Scientist: How does a small protein hold on to a site that mixes an exposed strand, greasy side chains and charged helices? It must satisfy backbone hydrogen bonds and cover nonpolar surface without stranding polar groups. Here the site belongs to an ImmA/IrrE family metallo-endopeptidase from Turicibacter sanguinis.

The target is: MKVNRLDNFISNIYKNLNILHINELNIEQLGKAFKVPICYTELGSAYIRQNVRCVILVDSTKELHLQKEEFYHELSHFILDHHLCDNKMLIDYFEAKADNLVPYLAIPLHMLNECDLKSPFVVQELSQSFGVSYDLVFKRLEQIKLYSKE

The starting 63-residue minibinder is: MEKESLEELEKKVDSEESLFEFLKTNGISIHSKYSKNFENISDDDRKILVKRIYEALKIFAKQ

Backbone model:
Amino acid sequence: MKVNRLDNFISNIYKNLNILHINELNIEQLGKAFKVPICYTELGSAYIRQNVRCVILVDSTKELHLQKEEFYHELSHFILDHHLCDNKMLIDYFEAKADNLVPYLAIPLHMLNECDLKSPFVVQELSQSFGVSYDLVFKRLEQIKLYSKE
Amino acid sequence: MEKESLEELEKKVDSEESLFEFLKTNGISIHSKYSKNFENISDDDRKILVKRIYEALKIFAKQ
């Protein structure tokens, strides 16, 4: 399996935080590991920072897999250290960069050894194991196929 | 004094311009996948954004 730079980047972050197995990929454990407070709210998901303090808000009105996907998006802003900007092109760039990280955060390279990637039910099995939507699993599998040798 | 109510904050931040000025003055950054950027923000979206900021400020005050 061919490995790209984002696979190594995200897996190295997780490994440094001792996030090694699928059962450790949950909002509460990730918030603790990254030392980012998590607040569930009906007001919608967000990443908010003031100086050295920050919080991730998670939309409590969403289904659990959507809560998790929105959490990964906000965590991406934290990891990439995104700041306040009044330039629309830079704001759009920040959102695109955050979206790009989500599949790697949700289904990280170093946890794939717990998976049967050749299963005829791989999409359903990954969605259940990682707690994310079929659309996100599809995107991640396309990335994995793109870089793999036969 | 330092513990503004939500109503006081909503009154102070009543436009796109005052929202951005408040964020800059207080060193606050906010990002959300599904919210609009500050440019041409609707009144409804601005009020939601203010409520999210208020929740964050309460959490920050307890740290």

Colleague: Every structure and outcome here comes from prediction, not from an assay. Each step changes the binder and is compared with the parent sequence, the best so far, which stays until I name a replacement.

Scientist: If Lys3Gly+His31Phe+Lys36Arg were made, would binding suffer?

Colleague: No, predicted binding improves, making this the parent sequence. On the binder's strand, Phe31 keeps the backbone pairing with target Tyr47. It gives up histidine's hydrogen bond to target His83 but extends its contacts to Ile91 and Phe94, so a nonpolar ring plausibly suits this patch. In the binder's loops, Arg36 reaches target Glu95, Gly3 touches nothing, and Lys33 loses its salt bridge to target Asp99. Credit cannot yet be divided.

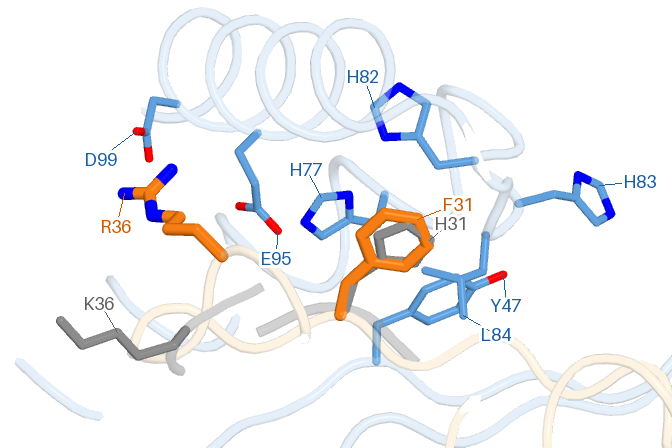
His31Phe and Lys36Arg near target Tyr47, His83 and Glu95, with old side chains gray, new ones orange and target residues blue. These views use one predicted model apiece and draw its polar contacts as dashes; a bond that most other predictions lack is treated as absent in the text.

Scientist: Would Arg36Trp+Ile59Ala+Gln63Val hurt the binder's grip?

Colleague: Yes, it is expected to weaken. Trp36 loses target Glu95, and Val63 loses a marginal contact. On the binder's third helix, Ala59 hardly reaches target Cys39 and Val55, which isoleucine covers. That lost nonpolar contact may matter, though it isn't isolated.

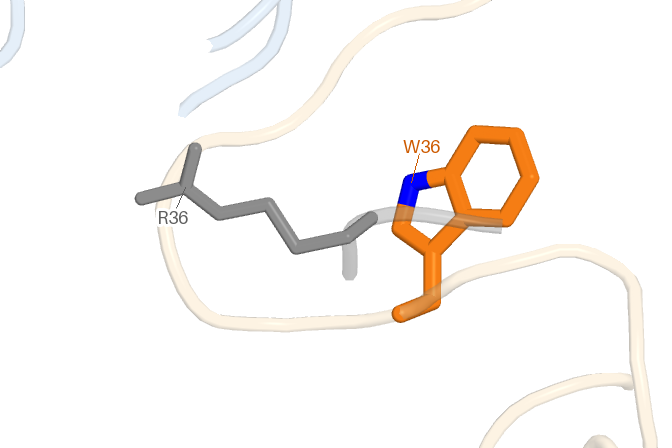
Arg36Trp, with no target residue near enough to draw.

Scientist: Is Ile28Gln+Phe38Trp+Lys51Tyr stronger or weaker than the parent sequence?

Colleague: Far weaker in the prediction, and the binder sits differently. Its strand residue 28 leaves target Gln50, loop residue 38 leaves Leu84, and helix residue 51 leaves Leu43. Any of the three could be responsible.

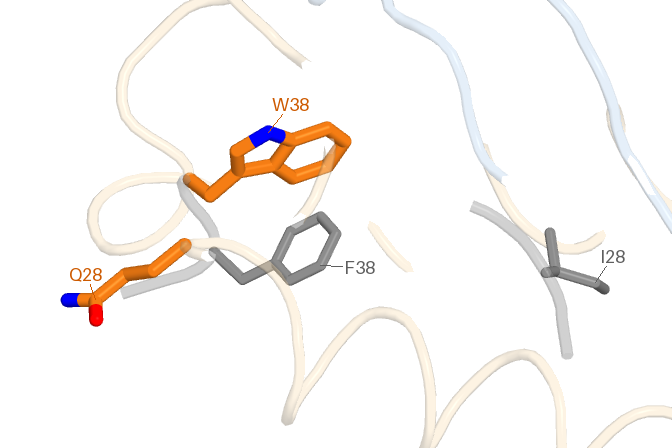
Ile28Gln and Phe38Trp, with no target residue within drawing range.

Scientist: Should Gly27Asn count as a gain of binding?

Colleague: No, it is computed to be neutral. Just before the binder's strand, glycine only grazes the target. Asparagine hydrogen-bonds to target Asn51, perhaps merely replacing a bond to water.

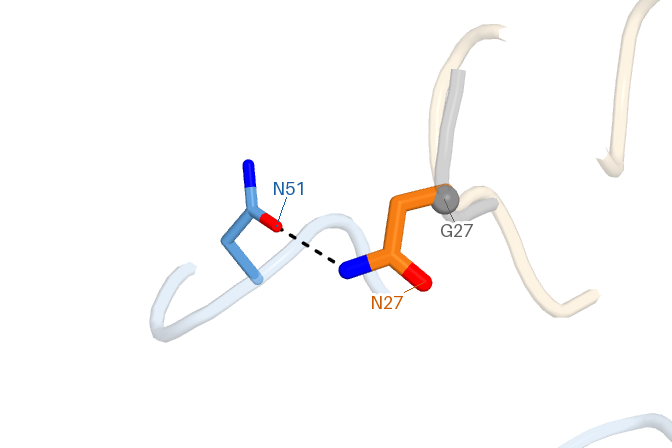
Gly27Asn beside target Asn51.

Scientist: Would binding suffer with Phe20Met+Asn26Tyr+Ser29Ala?

Colleague: No, it is predicted to hold steady. On the binder's second helix, Met20 still meets target Asp86, and Tyr26 keeps the backbone bond to Gln50. Ala29 still pairs with target Arg49 but cannot make serine's hydrogen bond to Leu84, which therefore looks dispensable.

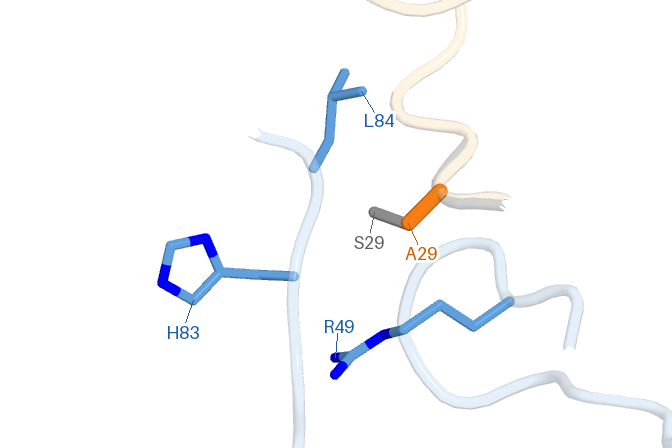
Ser29Ala beside target Arg49, His83 and Leu84.

Scientist: Would Gly27Ala+Ile28Leu+Ile53Leu loosen the grip?

Colleague: Yes, the prediction is far worse, with no reliable placement of the binder and so no new contacts to read. In the parent sequence, Ile28 rests against target Gln50 and Ile53 skims Ile48. Losing glycine's flexibility or isoleucine's strand-favoring branch might disturb the binder's shape.

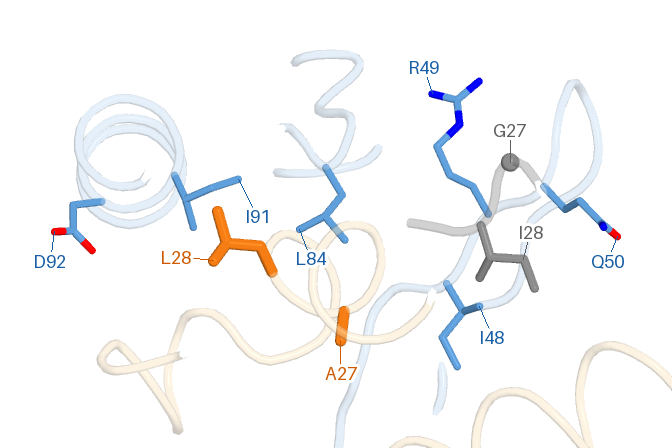
Ile28Leu and Gly27Ala laid onto the parent's pose, near target Ile48, Arg49 and Gln50.

Scientist: Which describes Phe20Leu+Arg36Ser+Glu55Gly, stronger or weaker?

Colleague: Neither; modelled binding is equivalent. Leu20 loses target Asp86, Ser36 trades Glu95 for Ile91, and Gly55 gives up a faint touch on Leu43. These contacts seem peripheral.

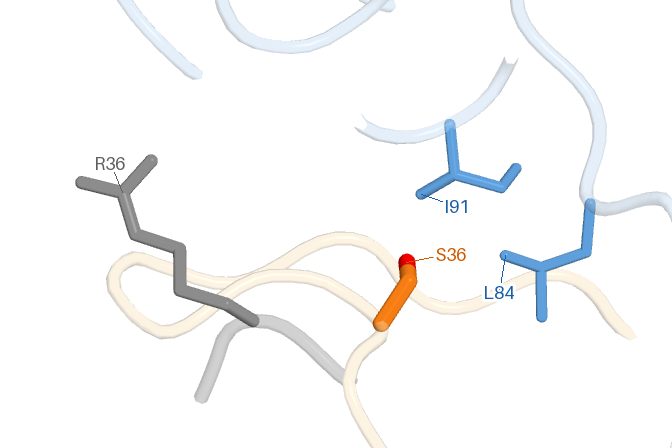
Arg36Ser with target Leu84 and Ile91.

Scientist: Does Arg52Phe gain binding?

Colleague: No, the prediction is neutral. This third-helix position loses its hydrogen bond to the backbone of target Leu43, while the ring lies against Leu43, Gly44, Ala46 and Leu57. Extra packing may offset the lost bond.

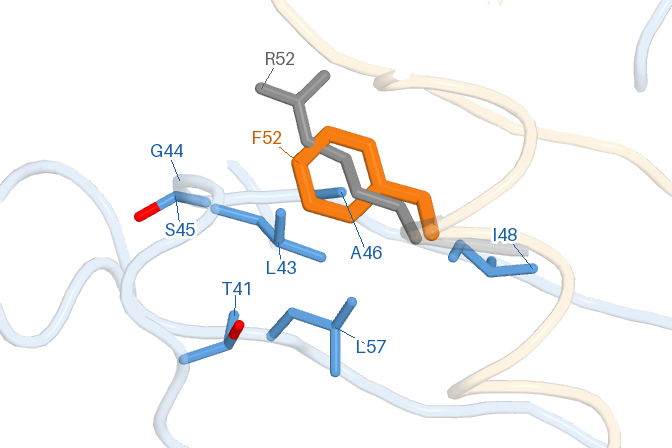
Arg52Phe among target Leu43, Gly44, Ala46 and Leu57.

Scientist: If Gly27Pro were made, would binding suffer?

Colleague: Yes, predicted binding falls sharply. Pro27 gains a backbone bond to target Gln50 and binder Phe38 loses Leu84, which hardly explains so large a drop. Since asparagine is tolerated, this loop may need backbone angles that glycine and asparagine adopt readily, alanine reluctantly and proline not at all.

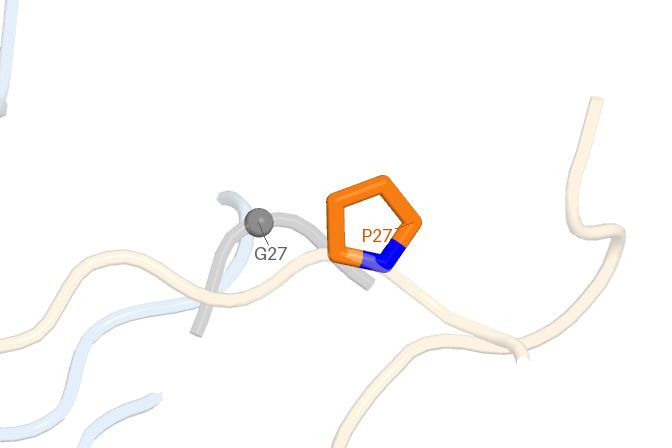
Gly27Pro, with no target residue close enough to show.

Scientist: Would Asn26Tyr+Phe31Gln+Ile48Tyr hurt the grip?

Colleague: Yes, severely, by prediction. Gln31 keeps the strand pairing and bonds to target His83, as histidine does, but loses Ile91 and Phe94. Binder Tyr48 adds a bond to target Leu43, while binder Arg52 loses its own. Tyr26 keeps its backbone bond and is tolerated in an earlier step, so I suspect the lost ring, without clearing Tyr48.

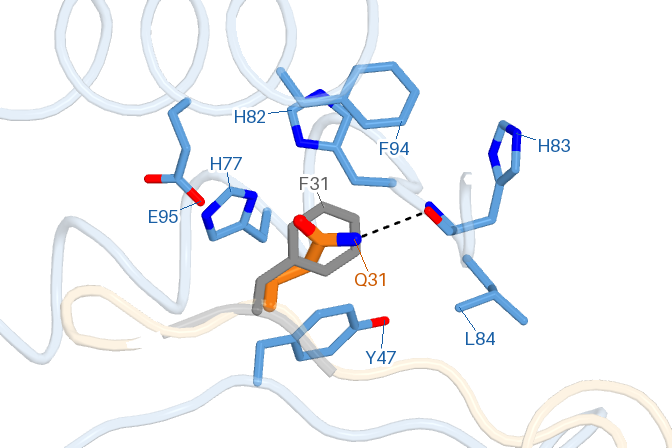
Phe31Gln near target Tyr47, His83 and Phe94.

Scientist: Is Arg36Asn the stronger binder or the weaker?

Colleague: Neither, as computed. The shorter side chain only brushes target Ile91, Asp92 and Glu95. Binder Glu39 gains a salt bridge to target Lys88, which might compensate.

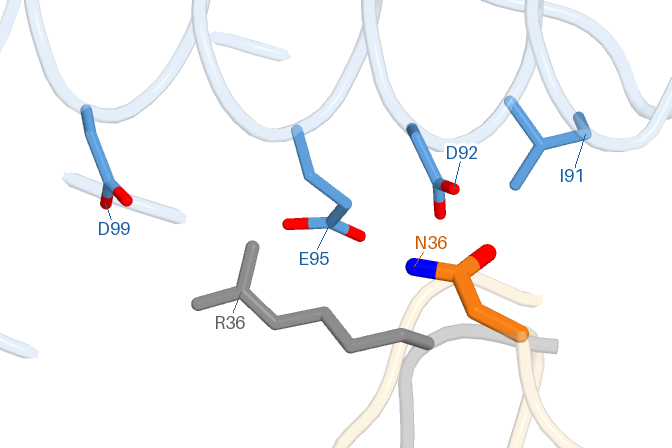
Arg36Asn near target Ile91, Asp92 and Glu95.

Scientist: Should Ala61Leu be considered a gain?

Colleague: No, expected binding is unchanged. Near the end of the binder's last helix, either residue scarcely reaches target Arg53, so the added bulk buys no contact.

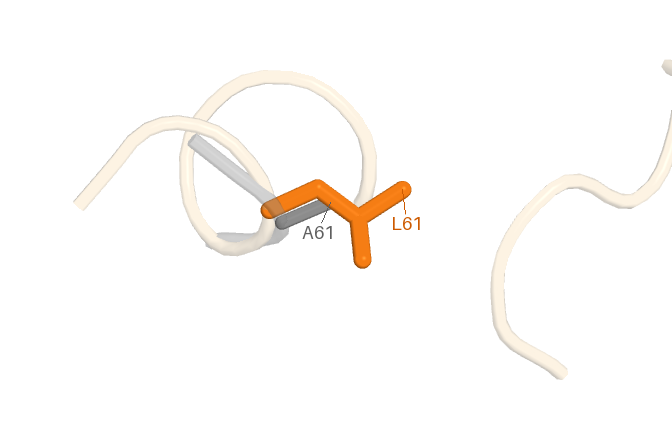
Ala61Leu, with no target residue near enough to draw.

Scientist: Would binding suffer with Leu23Tyr+Ser29Leu+Phe38Tyr?

Colleague: Yes, in the prediction it does. All three parent residues touch target Leu84. Tyr23 and Leu29 stay there, though serine's hydrogen bond goes, and Tyr38 moves to target Ile91. Binder Phe31 also loses target His83. As alanine is tolerated at 29, crowding seems likelier than the missing bond.

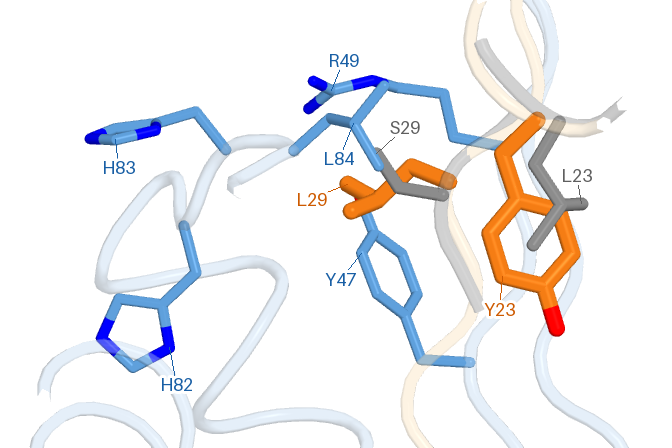
Ser29Leu and Leu23Tyr around target Arg49, His83 and Leu84.

Scientist: Would Arg36Lys weaken the grip?

Colleague: No, it should hold steady in the model, although contact with target Glu95 disappears. This undoes part of the first step at no apparent cost. With Gly3 off the interface, Phe31 is the likely source of that improvement.

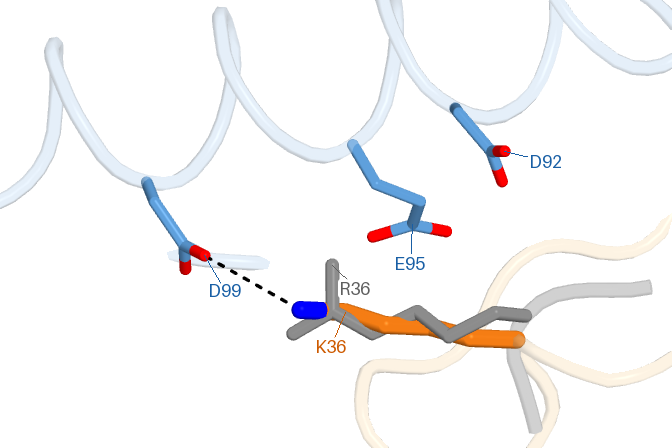
Arg36Lys near target Asp92, Glu95 and Asp99.

Scientist: Is Val13Leu+Ser29Asp+Arg36Lys stronger or weaker?

Colleague: Neither; it is predicted to bind equivalently. Residue 13 stays off the target, and Lys36 again lets go of Glu95. Asp29 keeps both the pairing with target Arg49 and the bond to Leu84's backbone, suggesting that a compact side chain suffices, even a charged one.

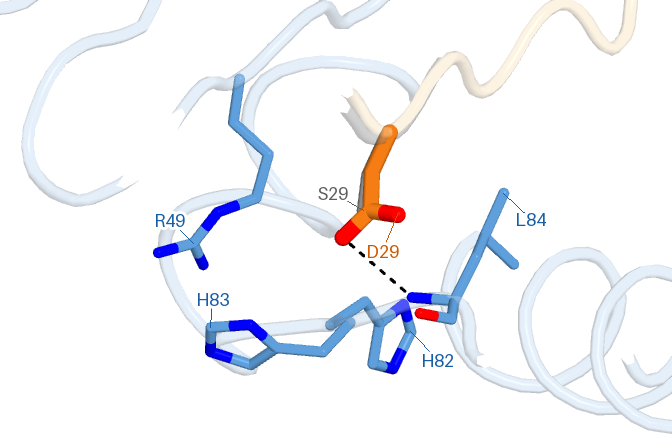
Ser29Asp beside target Arg49, His83 and Leu84.

Scientist: Does Ile30His+Arg36His+Asn37Gln gain binding?

Colleague: No, it loses a great deal of predicted binding and docks differently. Strand residue 30 leaves target Ile48 for Leu84, Cys85 and Ile91. His36 has no lasting contact, and Gln37 drifts from target Lys88 toward Leu43. Position 36 tolerates several residues, so a polar ring replacing nonpolar Ile30 is my main suspect.

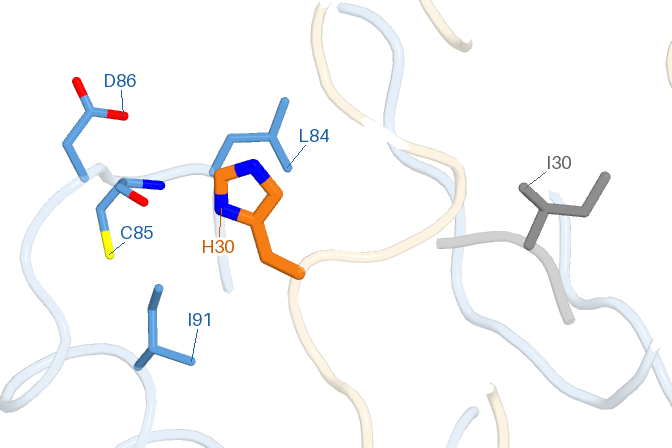
Ile30His with target Leu84, Cys85, Asp86 and Ile91.

Scientist: If Arg52Gln were made, would binding suffer?

Colleague: No, modelled binding improves, and this becomes the parent sequence. Arginine bonds to the backbone of target Leu43; glutamine bonds to both Leu43 and Gly44 and still touches Leu57. Binder Phe38 also gains target Ile91. A shorter, neutral amide may suit this loop backbone better than either arginine or phenylalanine.

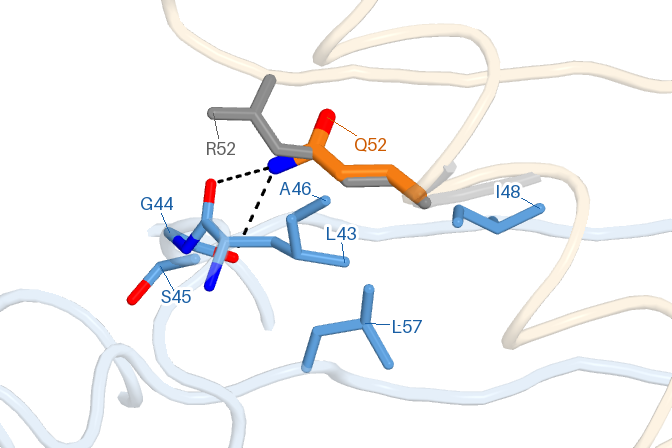
Arg52Gln beside target Leu43, Gly44 and Leu57.

Scientist: Would Arg36Tyr+Glu39Trp+Ala56Ile hurt the grip?

Colleague: Yes, it is predicted to weaken. The aromatics still touch the target but forfeit salt bridges to its Glu95 and Lys88, and the bond to its His73. Ile56 spreads from target Ile48 to Val55 and Leu57, while binder Ile59 loses Val55 and Phe60 loses Ile48. It may wedge the helix away, though the lost charges could matter too.

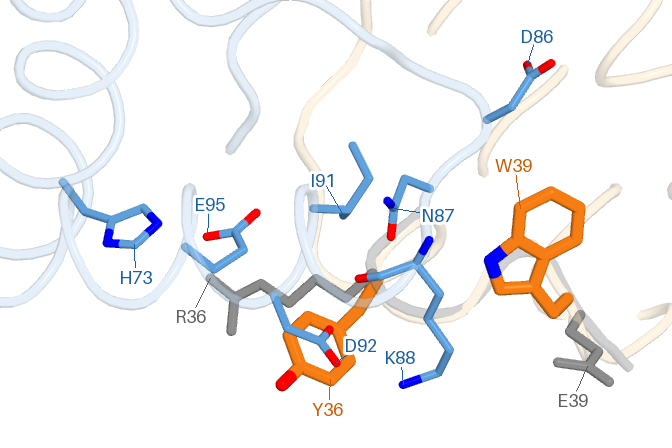
Arg36Tyr and Glu39Trp near target His73, Lys88 and Glu95.

Scientist: Is Glu16Pro+Asn26His+Asn37Asp stronger or weaker?

Colleague: Stronger by prediction, so it is carried forward. His26 keeps the backbone bond to target Gln50. Asp37 settles against target Lys88, a plausible charge match, as binder Glu39 lets go. Pro16 has no target contact but might stabilize the start of the second helix. No change is isolated.

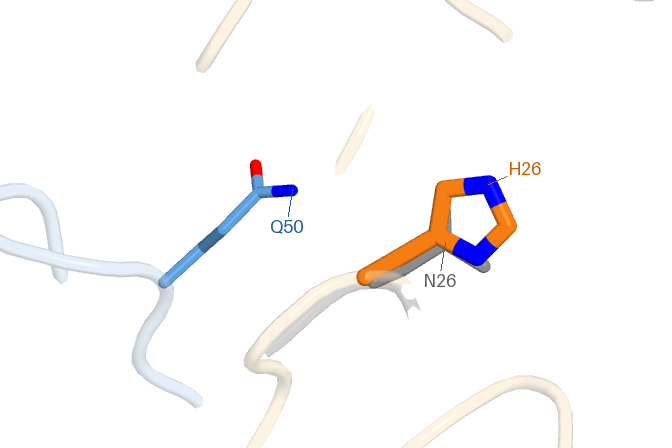
Asn26His beside target Gln50.

Scientist: Which design comes out best overall?

Colleague: That one, combining Lys3Gly+Glu16Pro+Asn26His+His31Phe+Lys36Arg+Asn37Asp+Arg52Gln. Its modelled interface is confident, and it is predicted to bind far better than the start.

Its sequence is: MEGESLEELEKKVDSPESLFEFLKTHGISIFSKYSRDFENISDDDRKILVKQIYEALKIFAKQ

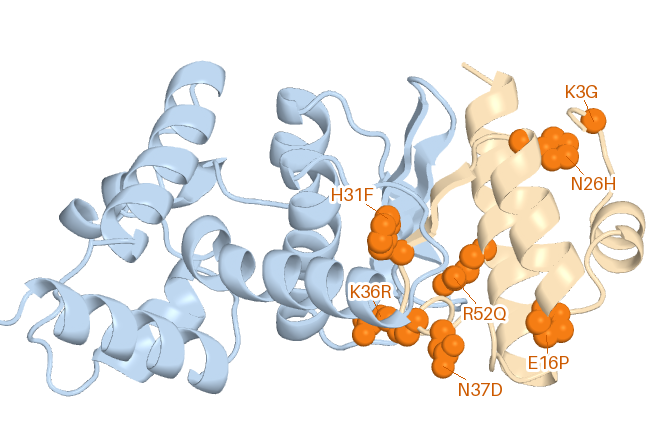
The final complex, with the target pale blue, the binder pale orange and changed side chains as orange spheres.

Scientist: So what does this target want?

Colleague: The predictions favor a binder strand paired with target Tyr47 and Arg49, carrying isoleucines at 28 and 30, a compact residue at 29, and phenylalanine at 31 against the target's histidines and Phe94. Glycine or asparagine should precede it, with Leu23 and Phe38 covering target Leu84. On the third helix, they favor glutamine at 52 for the target's loop backbone, a small residue at 56, and nonpolar Ile59 and Phe60 over target Val55. Positions 20, 26, 36 and 61 are forgiving.

They argue against proline at 27 and, less certainly because those changes come in groups, against polar residues at 28, 30 or 31, extra bulk around target Leu84, and swapping paired charges for aromatics.